The target is the TfoX N-terminal domain-containing protein of Haemophilus sputorum.

Target sequence: MKSVNELKAPLSAIFTPLIGEFRIKTYFSYYGIFKDKIMLALYKDEQLYLRIAKTDLEEIKLLPNTLLLEDPNVGLATKSFYKIPSEFWESTNFAQWVKNIIHQIQSEQEAIL

Starting minibinder: QSMTVREFLERMLRELPPSAPEMRGAVERMLARVKDGVPLTPKTTEVVVGFIAAESDDSSSLKPFFLKNN

In silico complex, binder last:
Amino acid sequence: MKSVNELKAPLSAIFTPLIGEFRIKTYFSYYGIFKDKIMLALYKDEQLYLRIAKTDLEEIKLLPNTLLLEDPNVGLATKSFYKIPSEFWESTNFAQWVKNIIHQIQSEQEAIL
Amino acid sequence: QSMTVREFLERMLRELPPSAPEMRGAVERMLARVKDGVPLTPKTTEVVVGFIAAESDDSSSLKPFFLKNN
């Protein structure tokens, strides 16, 4: 039984240096990580799934132990979430992937809204 | 026969249960801003779903709208 408050510290250690203020909200069986109106990551059972920008997909697919999230219950939102092993969470690669997906989604939102 | 993002949001507003008032509010706010003629695609669906989910902890109300597209 973990609450959003119990997850705040570990997720802040990962994300606050990269994106500043963010929110944790439930999303089906996951905890969603939101910067403003952007759902950039999902967290469940100590596993982190990061939404990956098109420009980063080739790199991600070459890495060992990164896996596309396949969960029917989040299917509309899942084609771009990849499990990212914890050894990457403090790396400059991870920081760049997070920056890139935020920029991509911001651009996509501007095209819709 | 492609659906637009506006038409998708309008359907959501008609079909969301009364138990999802925060999600309904997010849909209404999005409708006020959405451009005409934007097609509903897997990519635009992801963006819309992320925007709506940011306003509500009740994502189970989204299942009827996107299970068919999985």

Every structure here, and every gain, loss or tie in binding, is computed rather than measured.

Should p.Val47Ile/p.Phe51Arg/p.Phe66Leu be avoided?

Prediction: No, it boosts binding. In binder helix 3, Ile47 keeps valine's contacts with target Glu108, Gln109 and Ile112 and also reaches Ile105. Arg51, like the phenylalanine, lies against target Lys37 and Leu113, adding a hydrogen bond to Gln109 despite Lys37's like charge. In helix 4, Leu66 keeps target Phe28 but loses Leu76. The credit cannot be divided, and all three substitutions enter the incumbent, the best design so far.

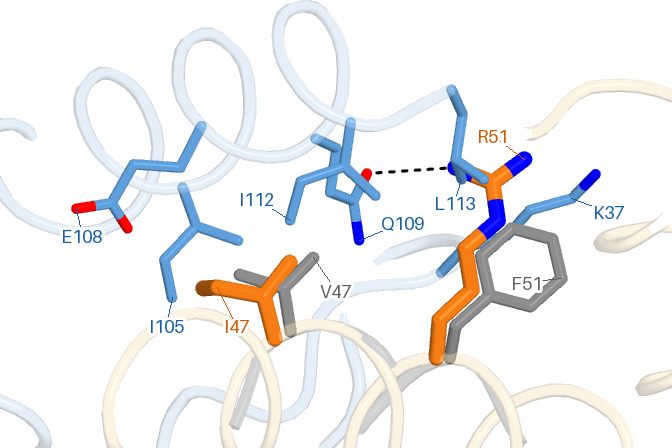
Binder p.Val47Ile/p.Phe51Arg near target Lys37, Ile105, Gln109 and Ile112, with old side chains gray, new ones orange and target residues blue. In every panel, a dashed line is a polar contact in that particular model; the description keeps to bonds found in a majority of the models.

Does p.Lys43Arg weaken the interaction?

Prediction: No, the interaction tightens. Both residues form a salt bridge from helix 3 to target Glu108, and arginine's broader charged group may do it better, even close to the target's own Arg51. This mutant becomes the incumbent.

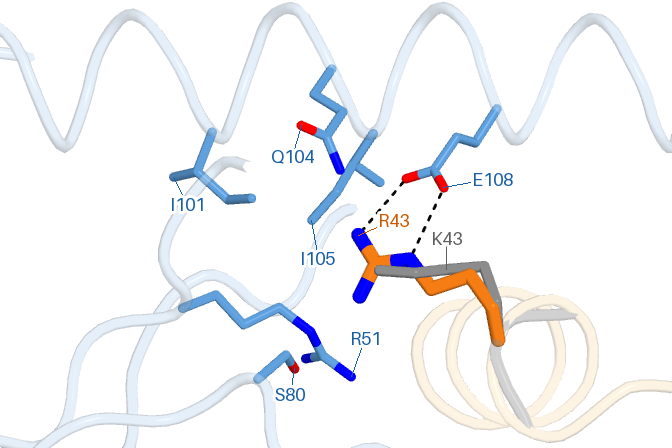
Binder p.Lys43Arg near target Arg51, Ser80 and Glu108.

What consequence does p.Val5Ile have for binding?

Prediction: Essentially none. Either side chain only grazes target Ile112 from helix 1, so the extra carbon seems to have little to work with. The incumbent stands.

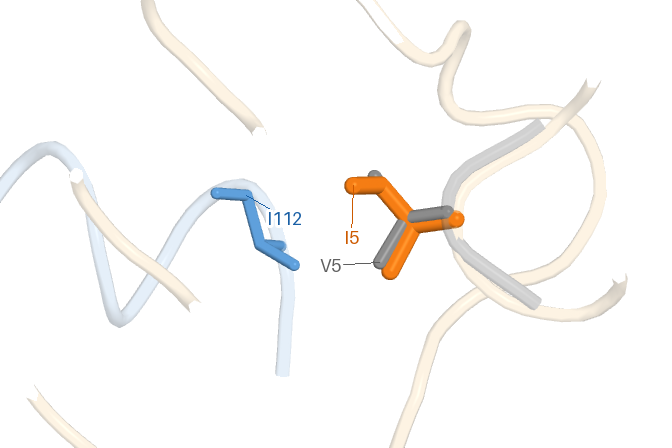
Binder p.Val5Ile beside target Ile112.

What would you expect p.Ala53Ser to do to binding strength, if anything?

Prediction: Probably nothing. Serine rests against target Tyr27 and Phe34 as alanine does, although the backbone hydrogen bond to target Lys25 goes. A small polar residue appears tolerable at this helix 3 position, but Ala53 stays.

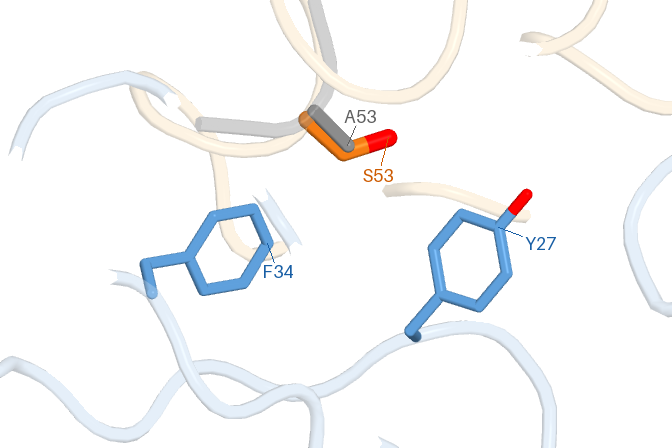
Binder p.Ala53Ser beside target Tyr27 and Phe34.

True or false: p.Arg43Gly/p.Glu46Ser/p.Leu62Glu would cost the binder some binding.

Prediction: True, binding is lost. Gly43 gives up the salt bridge to target Glu108. Ser46 hydrogen-bonds to target Arg51 and the Ala77 backbone, but lacks glutamate's salt bridge to that arginine. Glu62 drops leucine's faint contact with target Tyr27 and Phe28. Losing two charge pairs is a plausible cause, and the incumbent remains.

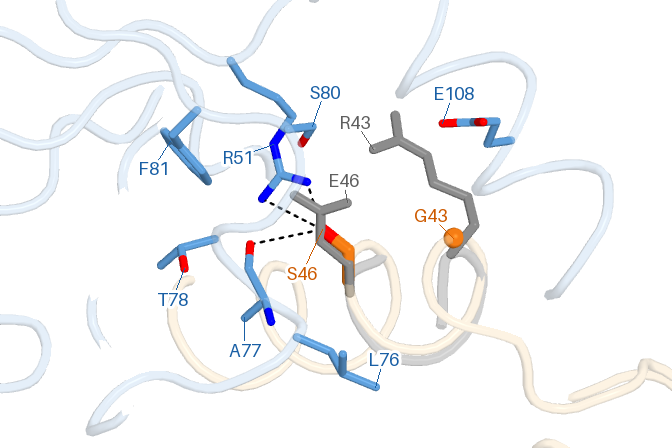
Binder p.Arg43Gly/p.Glu46Ser near target Arg51, Ala77 and Glu108.

Should p.Arg33Val/p.Arg51Val/p.Ser60Ala be avoided?

Prediction: Not necessarily; it is neutral. In helix 2, Val33 exchanges a like-charge approach to target Lys37 for contact with Leu113. Val51 still touches target Lys37 and Gln109 but loses Leu113 and the hydrogen bond. Ala60, like serine, only brushes target Phe28. Reduced repulsion may offset the losses, and nothing is carried forward.

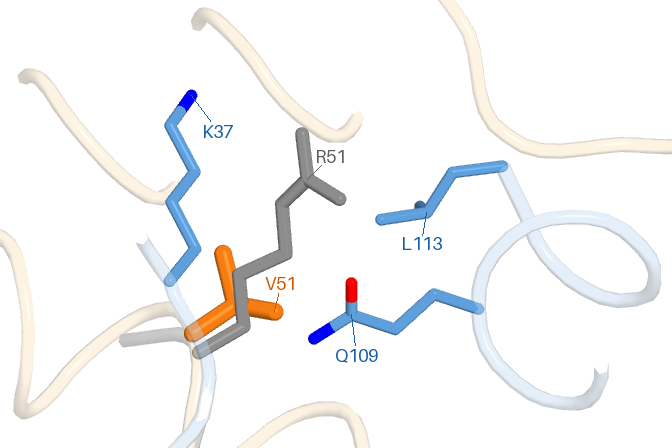
Binder p.Arg51Val near target Lys37, Gln109 and Leu113.

Does p.Ser60Glu/p.Lys63Glu/p.Pro64Asn weaken the interaction?

Prediction: No, it tightens. All three positions lie in helix 4. Glu63 keeps lysine's contact with target Phe28 and adds a hydrogen bond to its backbone, while binder Ser59 loses one. Neither Glu60 nor Asn64 touches the target steadily. Added negative charge may suit the nearby target Arg23 and Lys25, and replacing proline may steady the helix, but neither idea is tested alone. This mutant is the new incumbent.

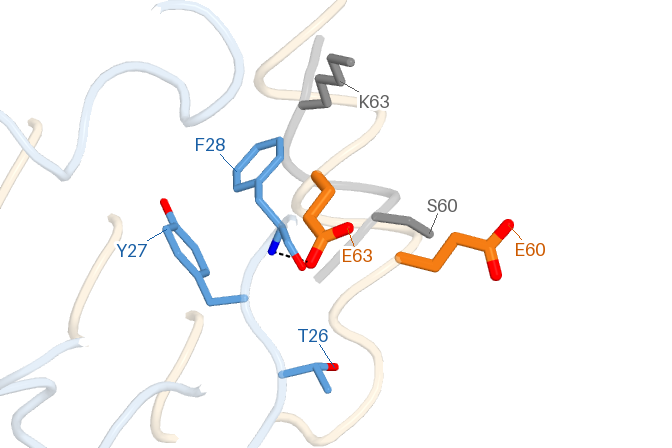
Binder p.Ser60Glu/p.Lys63Glu near target Thr26, Tyr27 and Phe28, with the old binder laid onto the new pose.

What consequence does p.Arg43Glu/p.Ile47Val/p.Leu66Phe have for binding?

Prediction: Binding becomes much weaker. Glu43 forfeits arginine's salt bridge to target Glu108 and its hydrogen bond to Ser80, and may be repelled by Glu108. Val47 no longer reaches target Ile105, while Phe66 retains Phe28. The charge reversal is a likely contributor, and the incumbent holds.

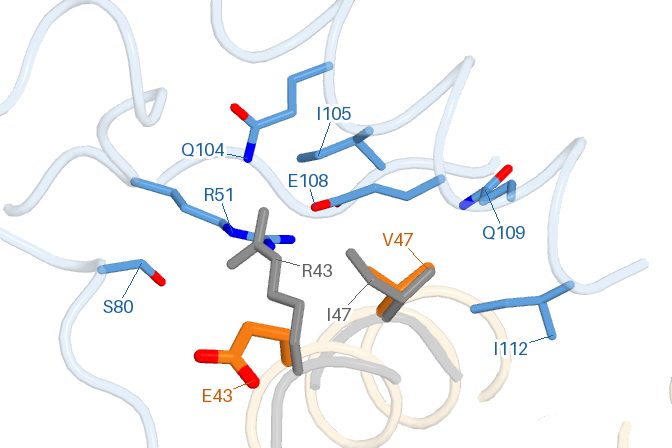
Binder p.Arg43Glu/p.Ile47Val near target Arg51, Ser80, Ile105 and Glu108.

What would you expect from p.Val38Tyr/p.Val49Arg/p.Asn70Thr?

Prediction: Probably weaker binding. In a binder loop, Tyr38 adds target Ala111 to valine's contact with Ile112. Arg49 trades packing against target Ala77 for hydrogen bonds to Tyr27 and the Asn73 backbone. Terminal Thr70 loses a glancing touch on target Leu76. Binder Thr45 and Val48 also lose packing contacts, so the bulkier residues may disturb the seating of helix 3. The mutant is set aside.

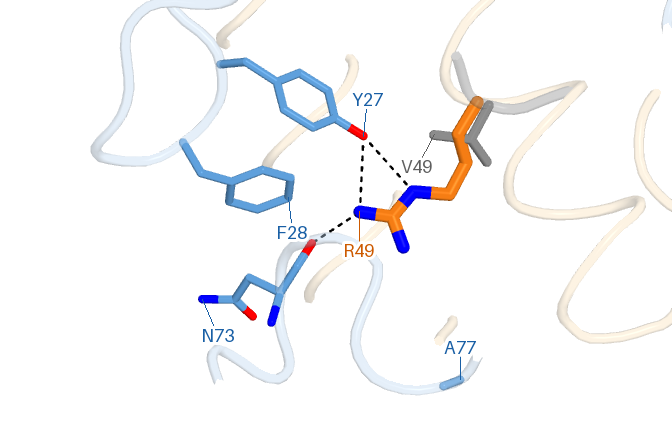
Binder p.Val49Arg near target Tyr27, Asn73 and Ala77.

True or false: p.Arg43Val would cost the binder some binding.

Prediction: True, binding falls. Valine hardly reaches target Glu108, and both the salt bridge and the hydrogen bond to target Ser80 disappear. This lone substitution suggests that a long, positive side chain matters here. Arg43 stays.

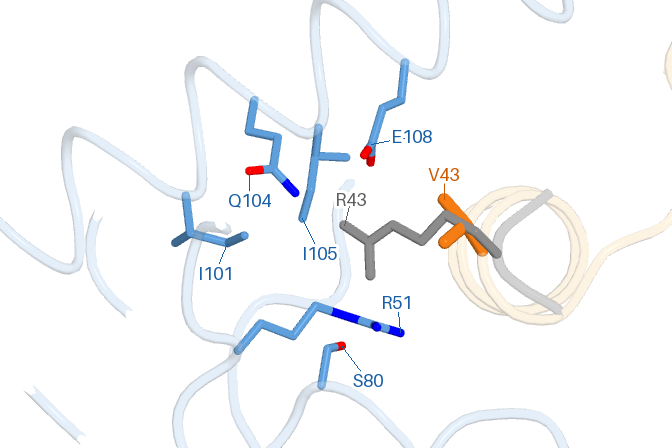
Binder p.Arg43Val near target Ser80 and Glu108.

Should p.Arg43Glu/p.Thr44Ile/p.Leu66Phe be avoided?

Prediction: Yes, binding drops sharply. Glu43 makes no steady contact, Ile44 meets target Ile112 as threonine does, and Phe66 touches target Gly75 as well as Phe28. Both Glu43 mutants also carry Phe66, so their effects cannot be separated, though the valine result points toward position 43. The incumbent is kept.

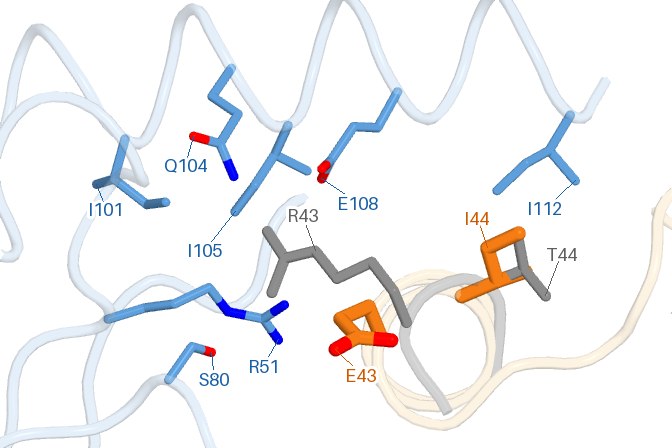
Binder p.Arg43Glu/p.Thr44Ile near target Ser80, Glu108 and Ile112.

Does p.Asp57Asn weaken the interaction?

Prediction: No, it is essentially unaffected. In the loop after helix 3, salt bridges to target Arg23 and Lys25 give way to a hydrogen bond with Arg23. Perhaps water competes for these charges, making the bridges worth little. The incumbent keeps Asp57.

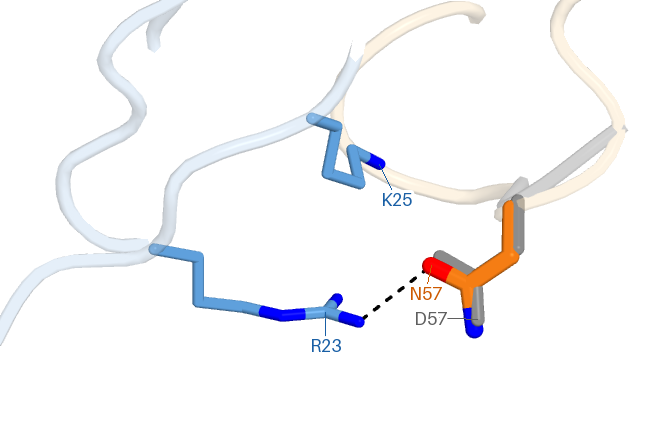
Binder p.Asp57Asn beside target Arg23 and Lys25.

What consequence does p.Val34Ala/p.Lys35Phe/p.Glu46Lys have for binding?

Prediction: Binding becomes far weaker. The mutant cannot be placed reliably on the target, so only the old contacts can guide us. In the incumbent, loop residue Val34 rests on target Leu113, and Lys35 hydrogen-bonds to the backbone of target Glu110, Ile112 and Leu113. Glu46 pairs with target Arg51, which would presumably repel a lysine. Any of the three could be responsible, and none is kept.

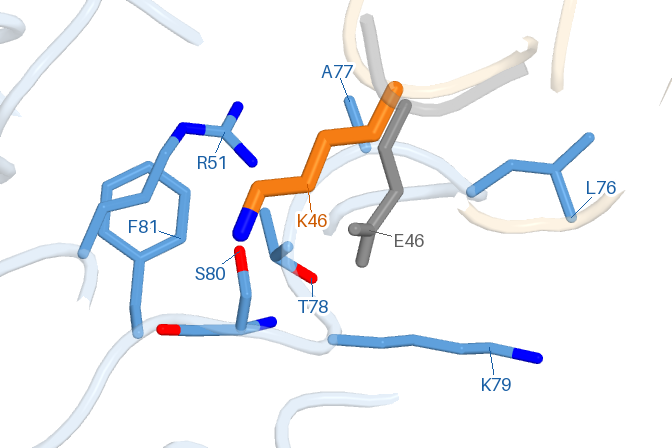
Binder p.Glu46Lys near target Arg51, Lys79 and Ser80, with the mutant laid onto the earlier design's pose.

What would you expect p.Ala53Asn/p.Glu55Gln/p.Glu63Pro to do?

Prediction: Probably weaken binding. Asn53 gains a hydrogen bond to target Lys25 but leaves Tyr27. Gln55 still touches target Lys37, without the salt bridge. Pro63 abandons target Phe28 and may distort helix 4. Binder Asp57 loses its bridges too, though that alone seems tolerable. The incumbent stays.

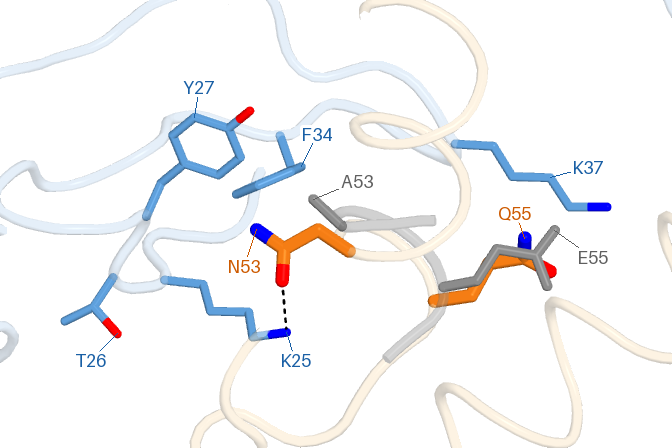
Binder p.Ala53Asn/p.Glu55Gln near target Lys25, Tyr27, Phe34 and Lys37.

True or false: p.Val49Ile/p.Arg51Lys/p.Ala53Phe would cost the binder some binding.

Prediction: True, a great deal is lost. Ile49 keeps target Ala77, and Phe53 keeps alanine's partners. Lys51 retains target Leu113 but loses Lys37 and Gln109, and binder Glu55 loses its salt bridge. The contacts do not fully explain so large a drop, though phenylalanine may crowd target Tyr27 and Phe34. The mutant is dropped.

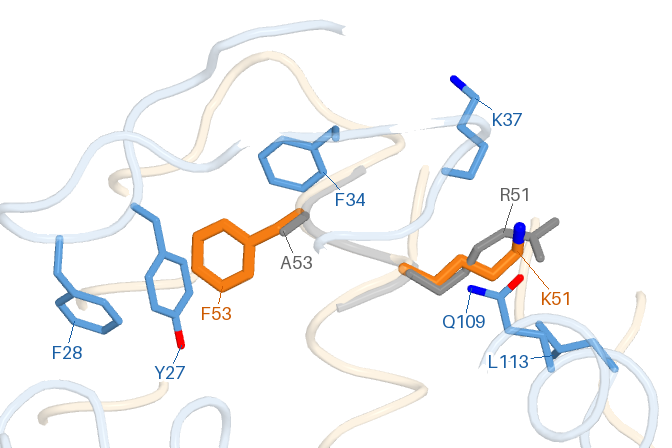
Binder p.Arg51Lys/p.Ala53Phe near target Tyr27, Phe34, Lys37 and Gln109.

Should p.Val34Phe/p.Val49Ser/p.Arg51Ser be avoided?

Prediction: Yes, binding drops steeply. Phe34 adds target Ile112 to valine's contact with Leu113, but Ser49 scarcely touches target Ala77. Ser51 keeps the hydrogen bond to target Gln109 while losing arginine's packing. Since binder Ile47 and Val48 also shed contacts, two small polar residues may leave helix 3 poorly seated. The incumbent is unchanged.

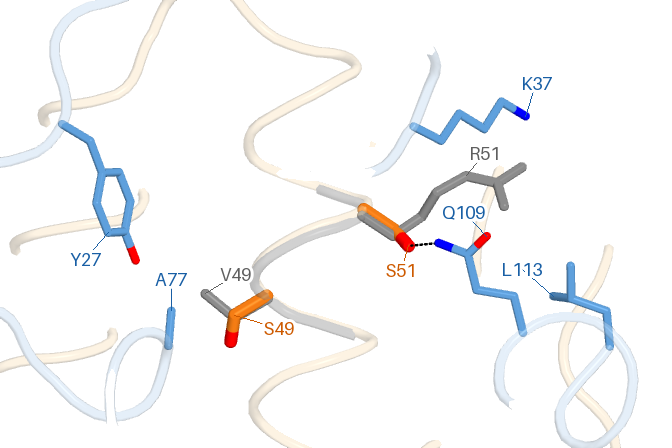
Binder p.Val49Ser/p.Arg51Ser near target Lys37, Ala77, Gln109 and Leu113.

The best design overall carries p.Lys43Arg/p.Val47Ile/p.Phe51Arg/p.Ser60Glu/p.Lys63Glu/p.Pro64Asn/p.Phe66Leu. It is predicted to bind far better than the starting design, with a confidently modelled interface.

Final sequence: QSMTVREFLERMLRELPPSAPEMRGAVERMLARVKDGVPLTPRTTEIVVGRIAAESDDSESLENFLLKNN

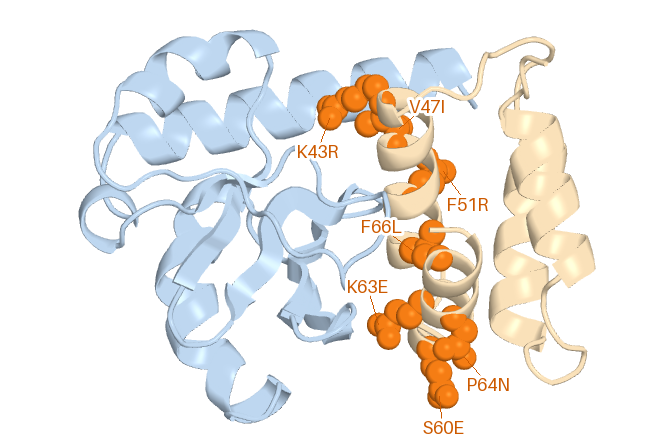
The final complex, with the target pale blue, the binder pale orange and side chains that differ from the start as orange spheres.

What, then, does this target want? The predictions favor an interface carried by binder helix 3, with the clearest evidence for Arg43 facing target Glu108. Evidence from combined substitutions supports glutamate at 46 against target Arg51, isoleucine at 47 reaching target Ile105, and a compact nonpolar residue at 49. Position 51 seems to need packing near target Lys37 and Gln109, which arginine or valine supplies, while 53 takes alanine or serine against target Tyr27 and Phe34. On either side of the helix, the favored design keeps Val34 and Lys35 at the end of the target chain, and Glu63 and Leu66 on target Phe28. Positions 5 and 57 tolerate conservative changes.

The predictions argue against removing or reversing the charge at 43. Less certainly, they disfavor losing the acid at 46, large residues at 53, arginine at 49, serines at both 49 and 51, and proline at 63.